Designing a minibinder against a Lentzea Knr4/Smi1-like protein

A tryptophan sits in a loop near the end of the target chain, in a site rich in charged and aromatic side chains. The target is a Knr4/Smi1-like domain-containing protein from Lentzea, and the binder is a helical miniprotein of 76 residues. Every structure and outcome here is computed, and none has experimental support.

Target sequence: MREDLDGLRELVPPPARPQLGDQTWEWLFTRLGSRLPADYVEFMETYGGGAWAGWLRLWAPLDAGDMGLAACAGSLLGAERQARAEFPHHYRLPLYPEPGGHLPFGDSIDGDRIGWLTSGPPDEWQLVLMPRHEDEESRLSGSLAGTVLQWLSGRLRVAGLYRFDEDELAEAATFRVWGT

Starting binder: MSEKKKRYRAGKEAYNKLEEMLDEYFKKGELDKEKLREAAKKIFFEAAKKYGVESDDSDLFFLFMEYFDKSINSRR

Structure prediction before any mutation:
Amino acid sequence: MREDLDGLRELVPPPARPQLGDQTWEWLFTRLGSRLPADYVEFMETYGGGAWAGWLRLWAPLDAGDMGLAACAGSLLGAERQARAEFPHHYRLPLYPEPGGHLPFGDSIDGDRIGWLTSGPPDEWQLVLMPRHEDEESRLSGSLAGTVLQWLSGRLRVAGLYRFDEDELAEAATFRVWGT
Amino acid sequence: MSEKKKRYRAGKEAYNKLEEMLDEYFKKGELDKEKLREAAKKIFFEAAKKYGVESDDSDLFFLFMEYFDKSINSRR
């Protein structure tokens, strides 16, 4: 876990001033009704909200505005509940705060979502990708930092993540703080 | 080039240009939301045309404009 974050920091230097937002972690945990995985908290304290490879966006956790985690996750979950009501057999995963429910913390510019299945204590939550137009989620092993590191290195090929070809890999390992 | 690659390259360029435009306008302190919205549409369609993304790809355009709307509301 820490080794993955150190490897990622070497590949993609973090910003001098990560954009978390103006609130506190306690505000967020109260707003969500739960704490979050420690690896996610450490990752976001290192990089903050922004875009990986110009493609995968992680929402600023401590931002109470429309671009923050709470607002974006709430909007996505609302849309997913509506879709589930219309197509109940098409997609059956529970939706946070239902037990074990999907809780997104980011999306891609193609509408894929990254998040957790919230079963058990937060540090045991399953990291998951929900591809925009596919029925099956991709369940990820390892930490968030390990996932991003392997993805940017071309070593992770799963539904819900863009697949870089060789000429794209040379430029893939970037992080940009958005909204600043 | 595959459709996924066209979308990736068009999207990446469009979002980068959108962020540059928003930074410039908020730095000046002048905010005309309708003008910015039309400029955002132009940014998207120029990138889509450049990379051969169908101009009527409603999902990609919708997600881009949704991001614009959230961004404009969250900036000062």

The binder meets the target with helices 1 and 3. Each round mutates the incumbent, the best binder so far, and is judged against it.

1. Binder Arg7 forms a salt bridge with target Asp110, while binder Asp59 pairs with target Arg132 and hydrogen-bonds to His133. Where does Arg7→Lys + Asp59→Ser stand against the incumbent? Result: level in predicted binding, so the starting design stays. Lys7 finds no lasting partner, but Ser59 hydrogen-bonds to target Arg132 and binder Asp57 takes over the salt bridge, which may cushion the losses.

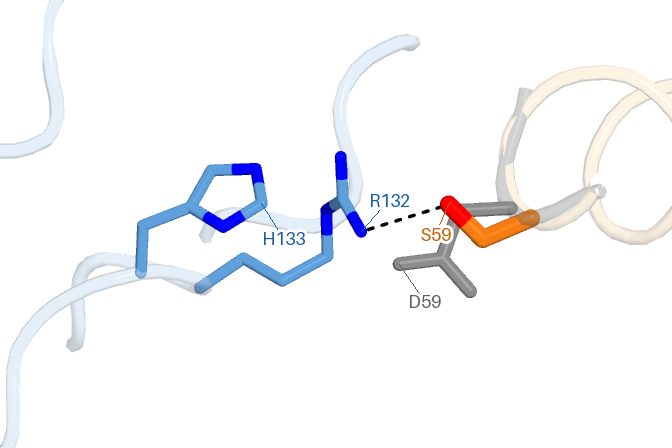
Asp59→Ser beside target Arg132 and His133, with the old side chain gray, the new one orange and target residues blue. Throughout, dashed lines are the polar contacts of just the one model drawn; the text counts only contacts that most of the models share.

2. Binder Arg9 bridges to target Asp167 and Glu168, and binder Leu63 rests against target Asp110. Is Arg9→Leu + Leu63→Arg a stronger binder? Result: no, it is predicted to bind about as well. Leu9 only grazes target Glu168. Arg63 hydrogen-bonds to the backbone of target Ile109 and Asp110, but its positive charge lies near that of target Arg132. Gains and costs may cancel.

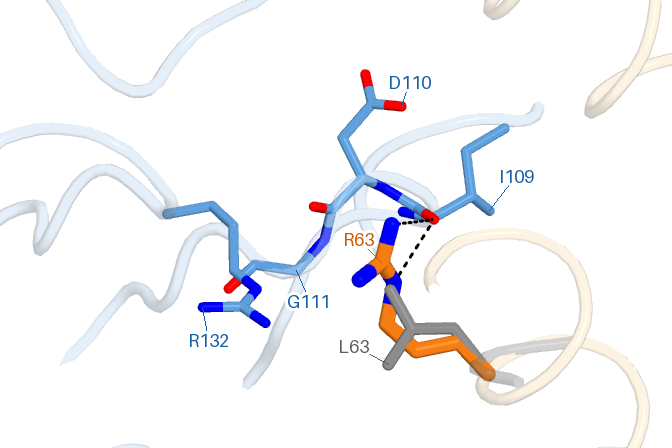
Leu63→Arg with target Ile109, Asp110, Gly111 and Arg132.

3. Binder Tyr15 lies against target Ile109, and binder Tyr67 against target Met67 and Trp178. Does Tyr15→Val + Tyr67→Met loosen the hold on the target? Result: yes, the modelled hold is greatly reduced. Both replacements merely brush the target, the binder settles in a different position, and its Tyr8 loses a hydrogen bond to the backbone of target Ala53. The broad rings probably help seat the helices, though their separate shares are unknown.

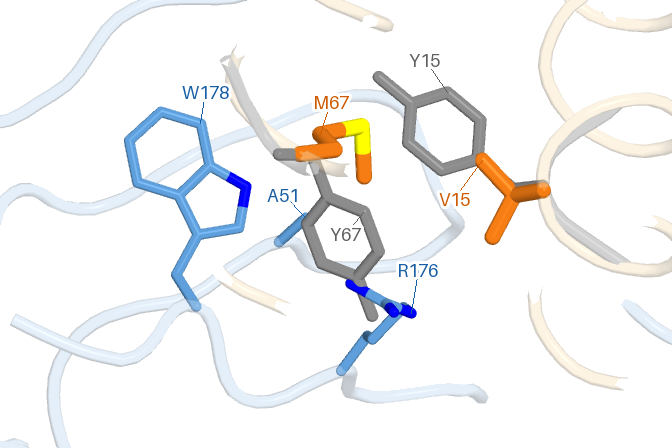
Tyr67→Met and Tyr15→Val near target Ala51, Arg176 and Trp178, with the old binder laid onto the new pose.

4. Binder Phe26 has no regular partner on the target, and binder Leu60 just reaches target Ile109 and Asp110. If built, would Phe26→Lys + Leu60→Phe beat the incumbent? Result: most likely yes, by prediction, and it becomes the incumbent. Lys26 hydrogen-bonds to the backbone of target Thr180, which binder Arg75 now also contacts, and Phe60 leans on target Ile109. A long hydrogen-bond donor plausibly suits the chain end, and a larger hydrophobe the isoleucine. Either or both could explain the gain.

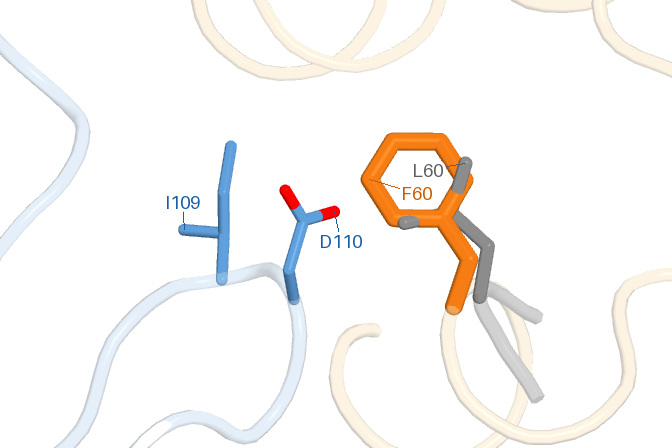
Leu60→Phe beside target Ile109 and Asp110.

5. Binder Lys4 skims target Tyr162, and binder Arg9 pairs with target Asp167 and Glu168. Does Lys4→Arg + Arg9→Phe favour binding or disfavour it? Result: neither, the prediction suggests. Arg4 lies against target Tyr162, and Phe9 against target Glu168, which binder Tyr8 stops touching. As in round 2, the salt bridges at position 9 appear replaceable, perhaps because water competes for surface charges.

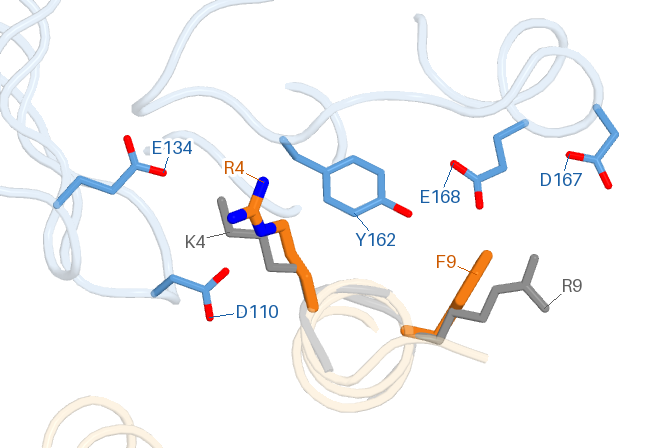
Lys4→Arg and Arg9→Phe with target Asp110, Glu134, Tyr162, Asp167 and Glu168.

6. In the incumbent, binder Tyr15 contacts target Ile109 and hydrogen-bonds to Arg57, while binder Tyr67 spans target Met67 and Trp178. Where does Tyr15→Gln + Tyr67→Leu stand? Result: far behind in predicted binding. Gln15 bonds to the backbone of target Gly54 instead, Leu67 keeps only target Trp178, and binder Lys26 and Arg75 leave target Thr180. Neither polarity nor greasiness seems to make up for losing both rings.

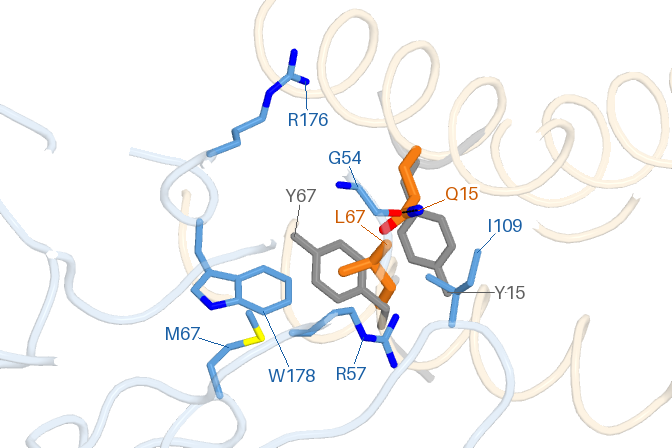
Tyr15→Gln and Tyr67→Leu with target Gly54, Arg57, Met67, Ile109, Arg176 and Trp178.

7. Binder Arg7 pairs with target Asp110. Binder Tyr8 nestles among target Trp55, Tyr162, Phe164 and Glu168 and hydrogen-bonds to the Ala53 backbone. Is Arg7→Lys + Tyr8→Met a stronger binder? Result: no, it is predicted to be weaker. Lys7 preserves the salt bridge, whereas Met8 retains only target Trp55 and Tyr162. Since Lys7 also appeared in the level round 1, suspicion falls on methionine, which offers this aromatic cluster neither a flat face nor a hydroxyl.

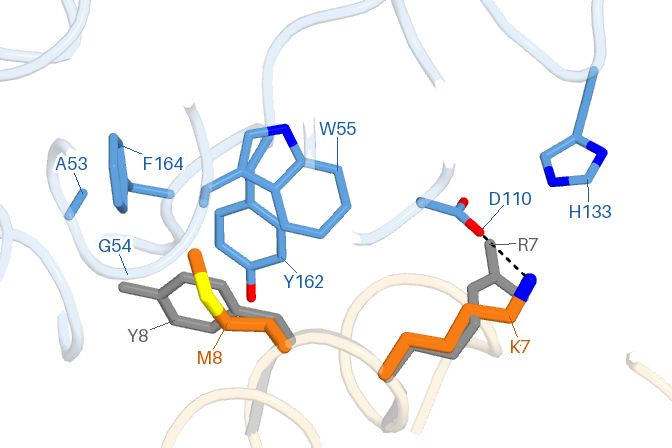
Tyr8→Met and Arg7→Lys with target Ala53, Gly54, Trp55, Asp110, His133, Tyr162 and Phe164.

8. Binder Glu20 and Phe44, the latter in helix 2, make no sustained target contact, and binder Ser71 grazes target Met67. Does Glu20→Asp + Phe44→Tyr + Ser71→Tyr weaken the hold? Result: no, the computed hold is essentially unchanged, and the incumbent stays. Binder Asp20 and Asp23 both pair with target Arg176, Tyr71 rests on target Met67, and Tyr44 remains uninvolved. Binder Tyr15 loses its bond to target Arg57, one of the losses that may offset these additions.

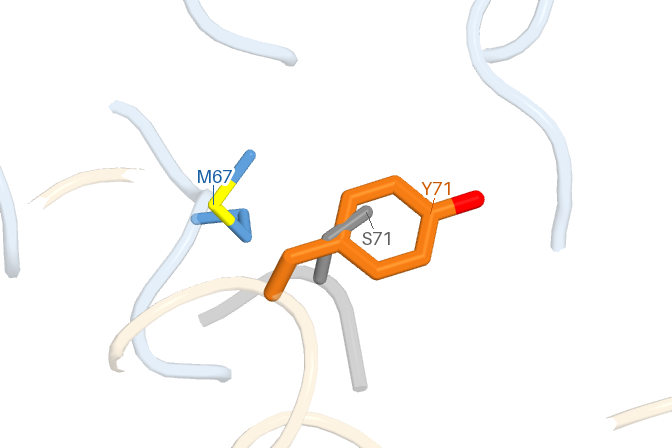
Ser71→Tyr beside target Met67.

9. Binder Tyr15 engages target Arg57 and Ile109, and binder Lys70 lies along target Asp66 and Met67. Would Tyr15→Ser + Lys70→Arg, if made, beat the incumbent? Result: probably not; it is expected to fall short. Ser15 scarcely reaches target Ile109, and binder Lys26 lets go of target Thr180. Arg70 gains a salt bridge to target Asp107 but approaches the positive Arg57. Both the missing ring and charge repulsion could contribute.

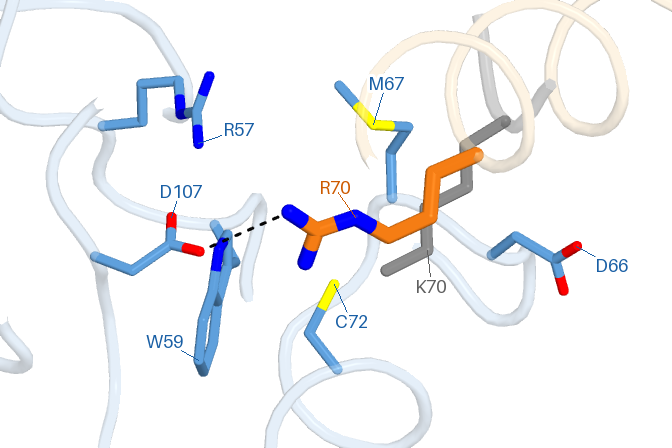
Lys70→Arg with target Arg57, Trp59, Asp66, Met67, Cys72 and Asp107.

10. Binder Glu20 is unpaired, binder Asp59 bridges to target Arg132, and binder Tyr67 touches target Met67 and Trp178. Does Glu20→Asp + Asp59→Glu + Tyr67→His favour binding or disfavour it? Result: it favours predicted binding, and this variant becomes the incumbent. Asp20 pairs with target Arg176, and the longer Glu59 lies along target Arg132 while keeping the bridge. His67 stays against target Trp178 and hydrogen-bonds to Arg57, as binder Tyr15 trades that arginine for Trp178. A compact polar ring plausibly suits such mixed neighbours, but no mutation is isolated, and Asp20 brought no net gain in round 8.

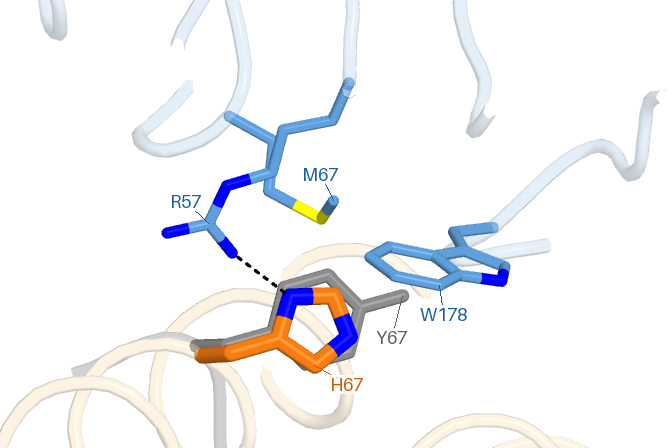
Tyr67→His with target Arg57, Met67 and Trp178.

11. Binder Lys5 pairs with target Asp165 and Glu168, binder Arg7 pairs with target Asp110, and binder Tyr8 occupies the aromatic cluster. Where does Lys5→Arg + Arg7→Pro + Tyr8→Ala stand? Result: far behind the incumbent in the prediction. Arg5 keeps both bridges and adds hydrogen bonds, but Pro7 loses contact, Ala8 hardly meets target Tyr162, and the binder is displaced. Emptying the cluster probably hurts, and proline, lacking a backbone NH, may also disturb helix 1.

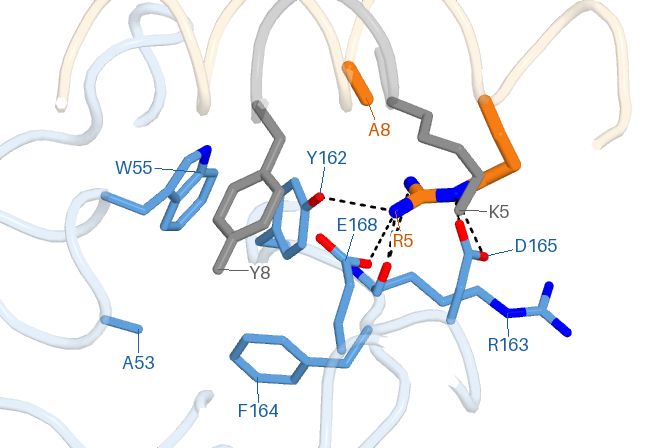
Lys5→Arg and Tyr8→Ala with target Ala53, Trp55, Tyr162, Arg163, Phe164, Asp165 and Glu168.

12. Binder Lys5 bridges to target Asp165 and Glu168, binder Leu63 sits against target Asp110, and binder Ser71 brushes target Met67 and Gly179. Is Lys5→Leu + Leu63→Gly + Ser71→Asp a stronger binder? Result: no, it is predicted to be much weaker. Leu5 cannot pair with the acids, and binder Arg9 loses its bridge to target Asp167. Gly63 touches nothing consistently and may destabilize helix 3, while Asp71 sets a charge against the hydrophobic target Met67. Any of these could matter.

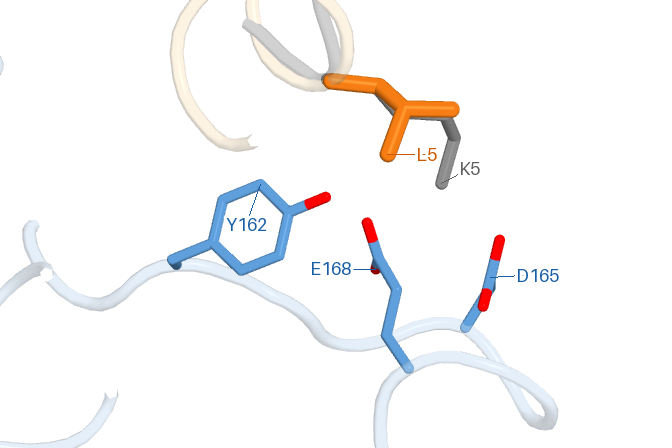
Lys5→Leu near target Tyr162, Asp165 and Glu168.

13. Binder Arg37, in helix 2, does not engage the target, and binder Ser71 lightly meets target Met67 and Gly179. Does Arg37→Lys + Ser71→Tyr reduce the hold? Result: yes, the modelled hold drops sharply. Lys37 stays uninvolved and Tyr71 presses on both target residues, while binder Asn16 and Asp23 each lose a bond to target Arg176. Tyr71 was tolerated in round 8, so any crowding would have to depend on its surroundings. The contacts do not fully explain so large a fall.

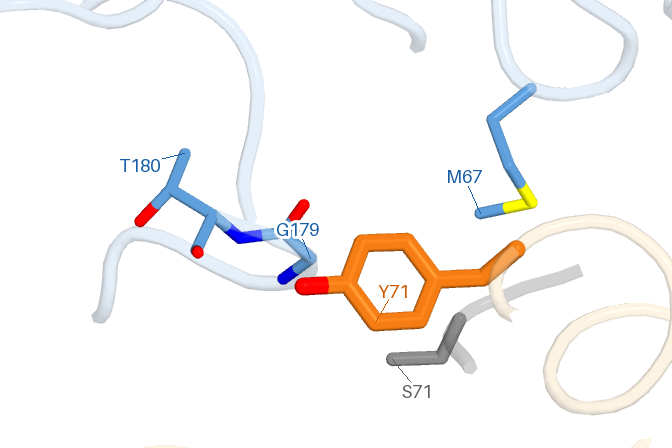
Ser71→Tyr with target Met67, Gly179 and Thr180.

14. Binder Arg9 pairs with target Asp167 and Glu168, while binder Phe44 has no target partner. Would Arg9→Tyr + Phe44→Tyr beat the incumbent if built? Result: probably not; they are expected to be even. Tyr9 lies against target Glu168 and hydrogen-bonds to it, and Tyr44 remains outside the interface. Position 9 again seems able to do without a charge.

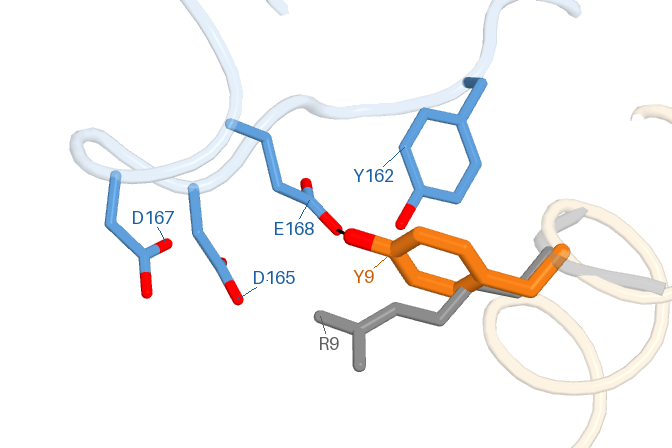
Arg9→Tyr with target Tyr162, Asp165, Asp167 and Glu168.

15. Binder Glu3 makes no lasting target contact, and binder Lys70 rests on target Asp66 and Met67. Does Glu3→Tyr + Lys70→Arg favour binding or disfavour it? Result: neither, going by the model. Tyr3 finds no partner, and Arg70 keeps the lysine's contacts while adding target Cys72. This points toward Tyr15→Ser as the trouble in round 9, although Arg70 sat differently there.

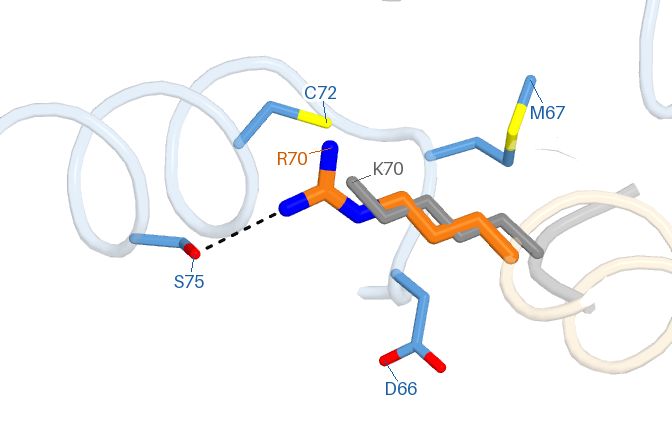
Lys70→Arg with target Asp66, Met67, Cys72 and Ser75.

The best design overall comes from round 10 and carries Glu20→Asp + Phe26→Lys + Asp59→Glu + Leu60→Phe + Tyr67→His. Its interface is modelled with confidence, and it is predicted to bind better than the start.

Final binder: MSEKKKRYRAGKEAYNKLEDMLDEYKKKGELDKEKLREAAKKIFFEAAKKYGVESDDSEFFFLFMEHFDKSINSRR

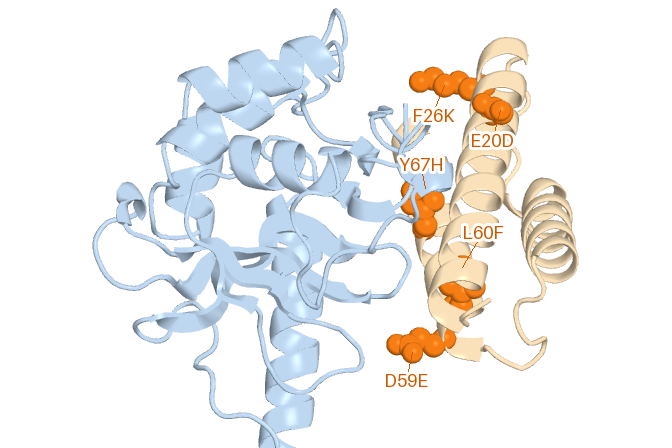
The final complex, with the target pale blue, the binder pale orange and side chains that differ from the start as orange spheres.

What does this target want? The predictions favour rings at the heart of the interface: binder Tyr8 among target Trp55, Tyr162 and Phe164, binder Tyr15 against target Ile109 and Trp178, and binder His67 beside target Trp178 and Arg57. Every variant that removes the ring at 8 or 15 fares worse, though each carries other mutations too.

Around these rings, the predictions favour complementary charge. Basic residues at binder positions 5 and 7 face target Asp165, Glu168 and Asp110, while acids at binder positions 20, 23 and 59 meet target Arg176 and Arg132. Binder Lys26 offers a hydrogen bond to the target Thr180 backbone. Its companion Phe60 is worth keeping, although its contact with target Ile109 is not evident in the final model. Binder position 9 tolerates charged, aliphatic and aromatic side chains, and position 70 takes lysine or arginine.

The predictions argue against losing the rings and, less certainly, against proline at binder position 7, glycine at 63, removing the charge at 5 or replacing the small Ser71.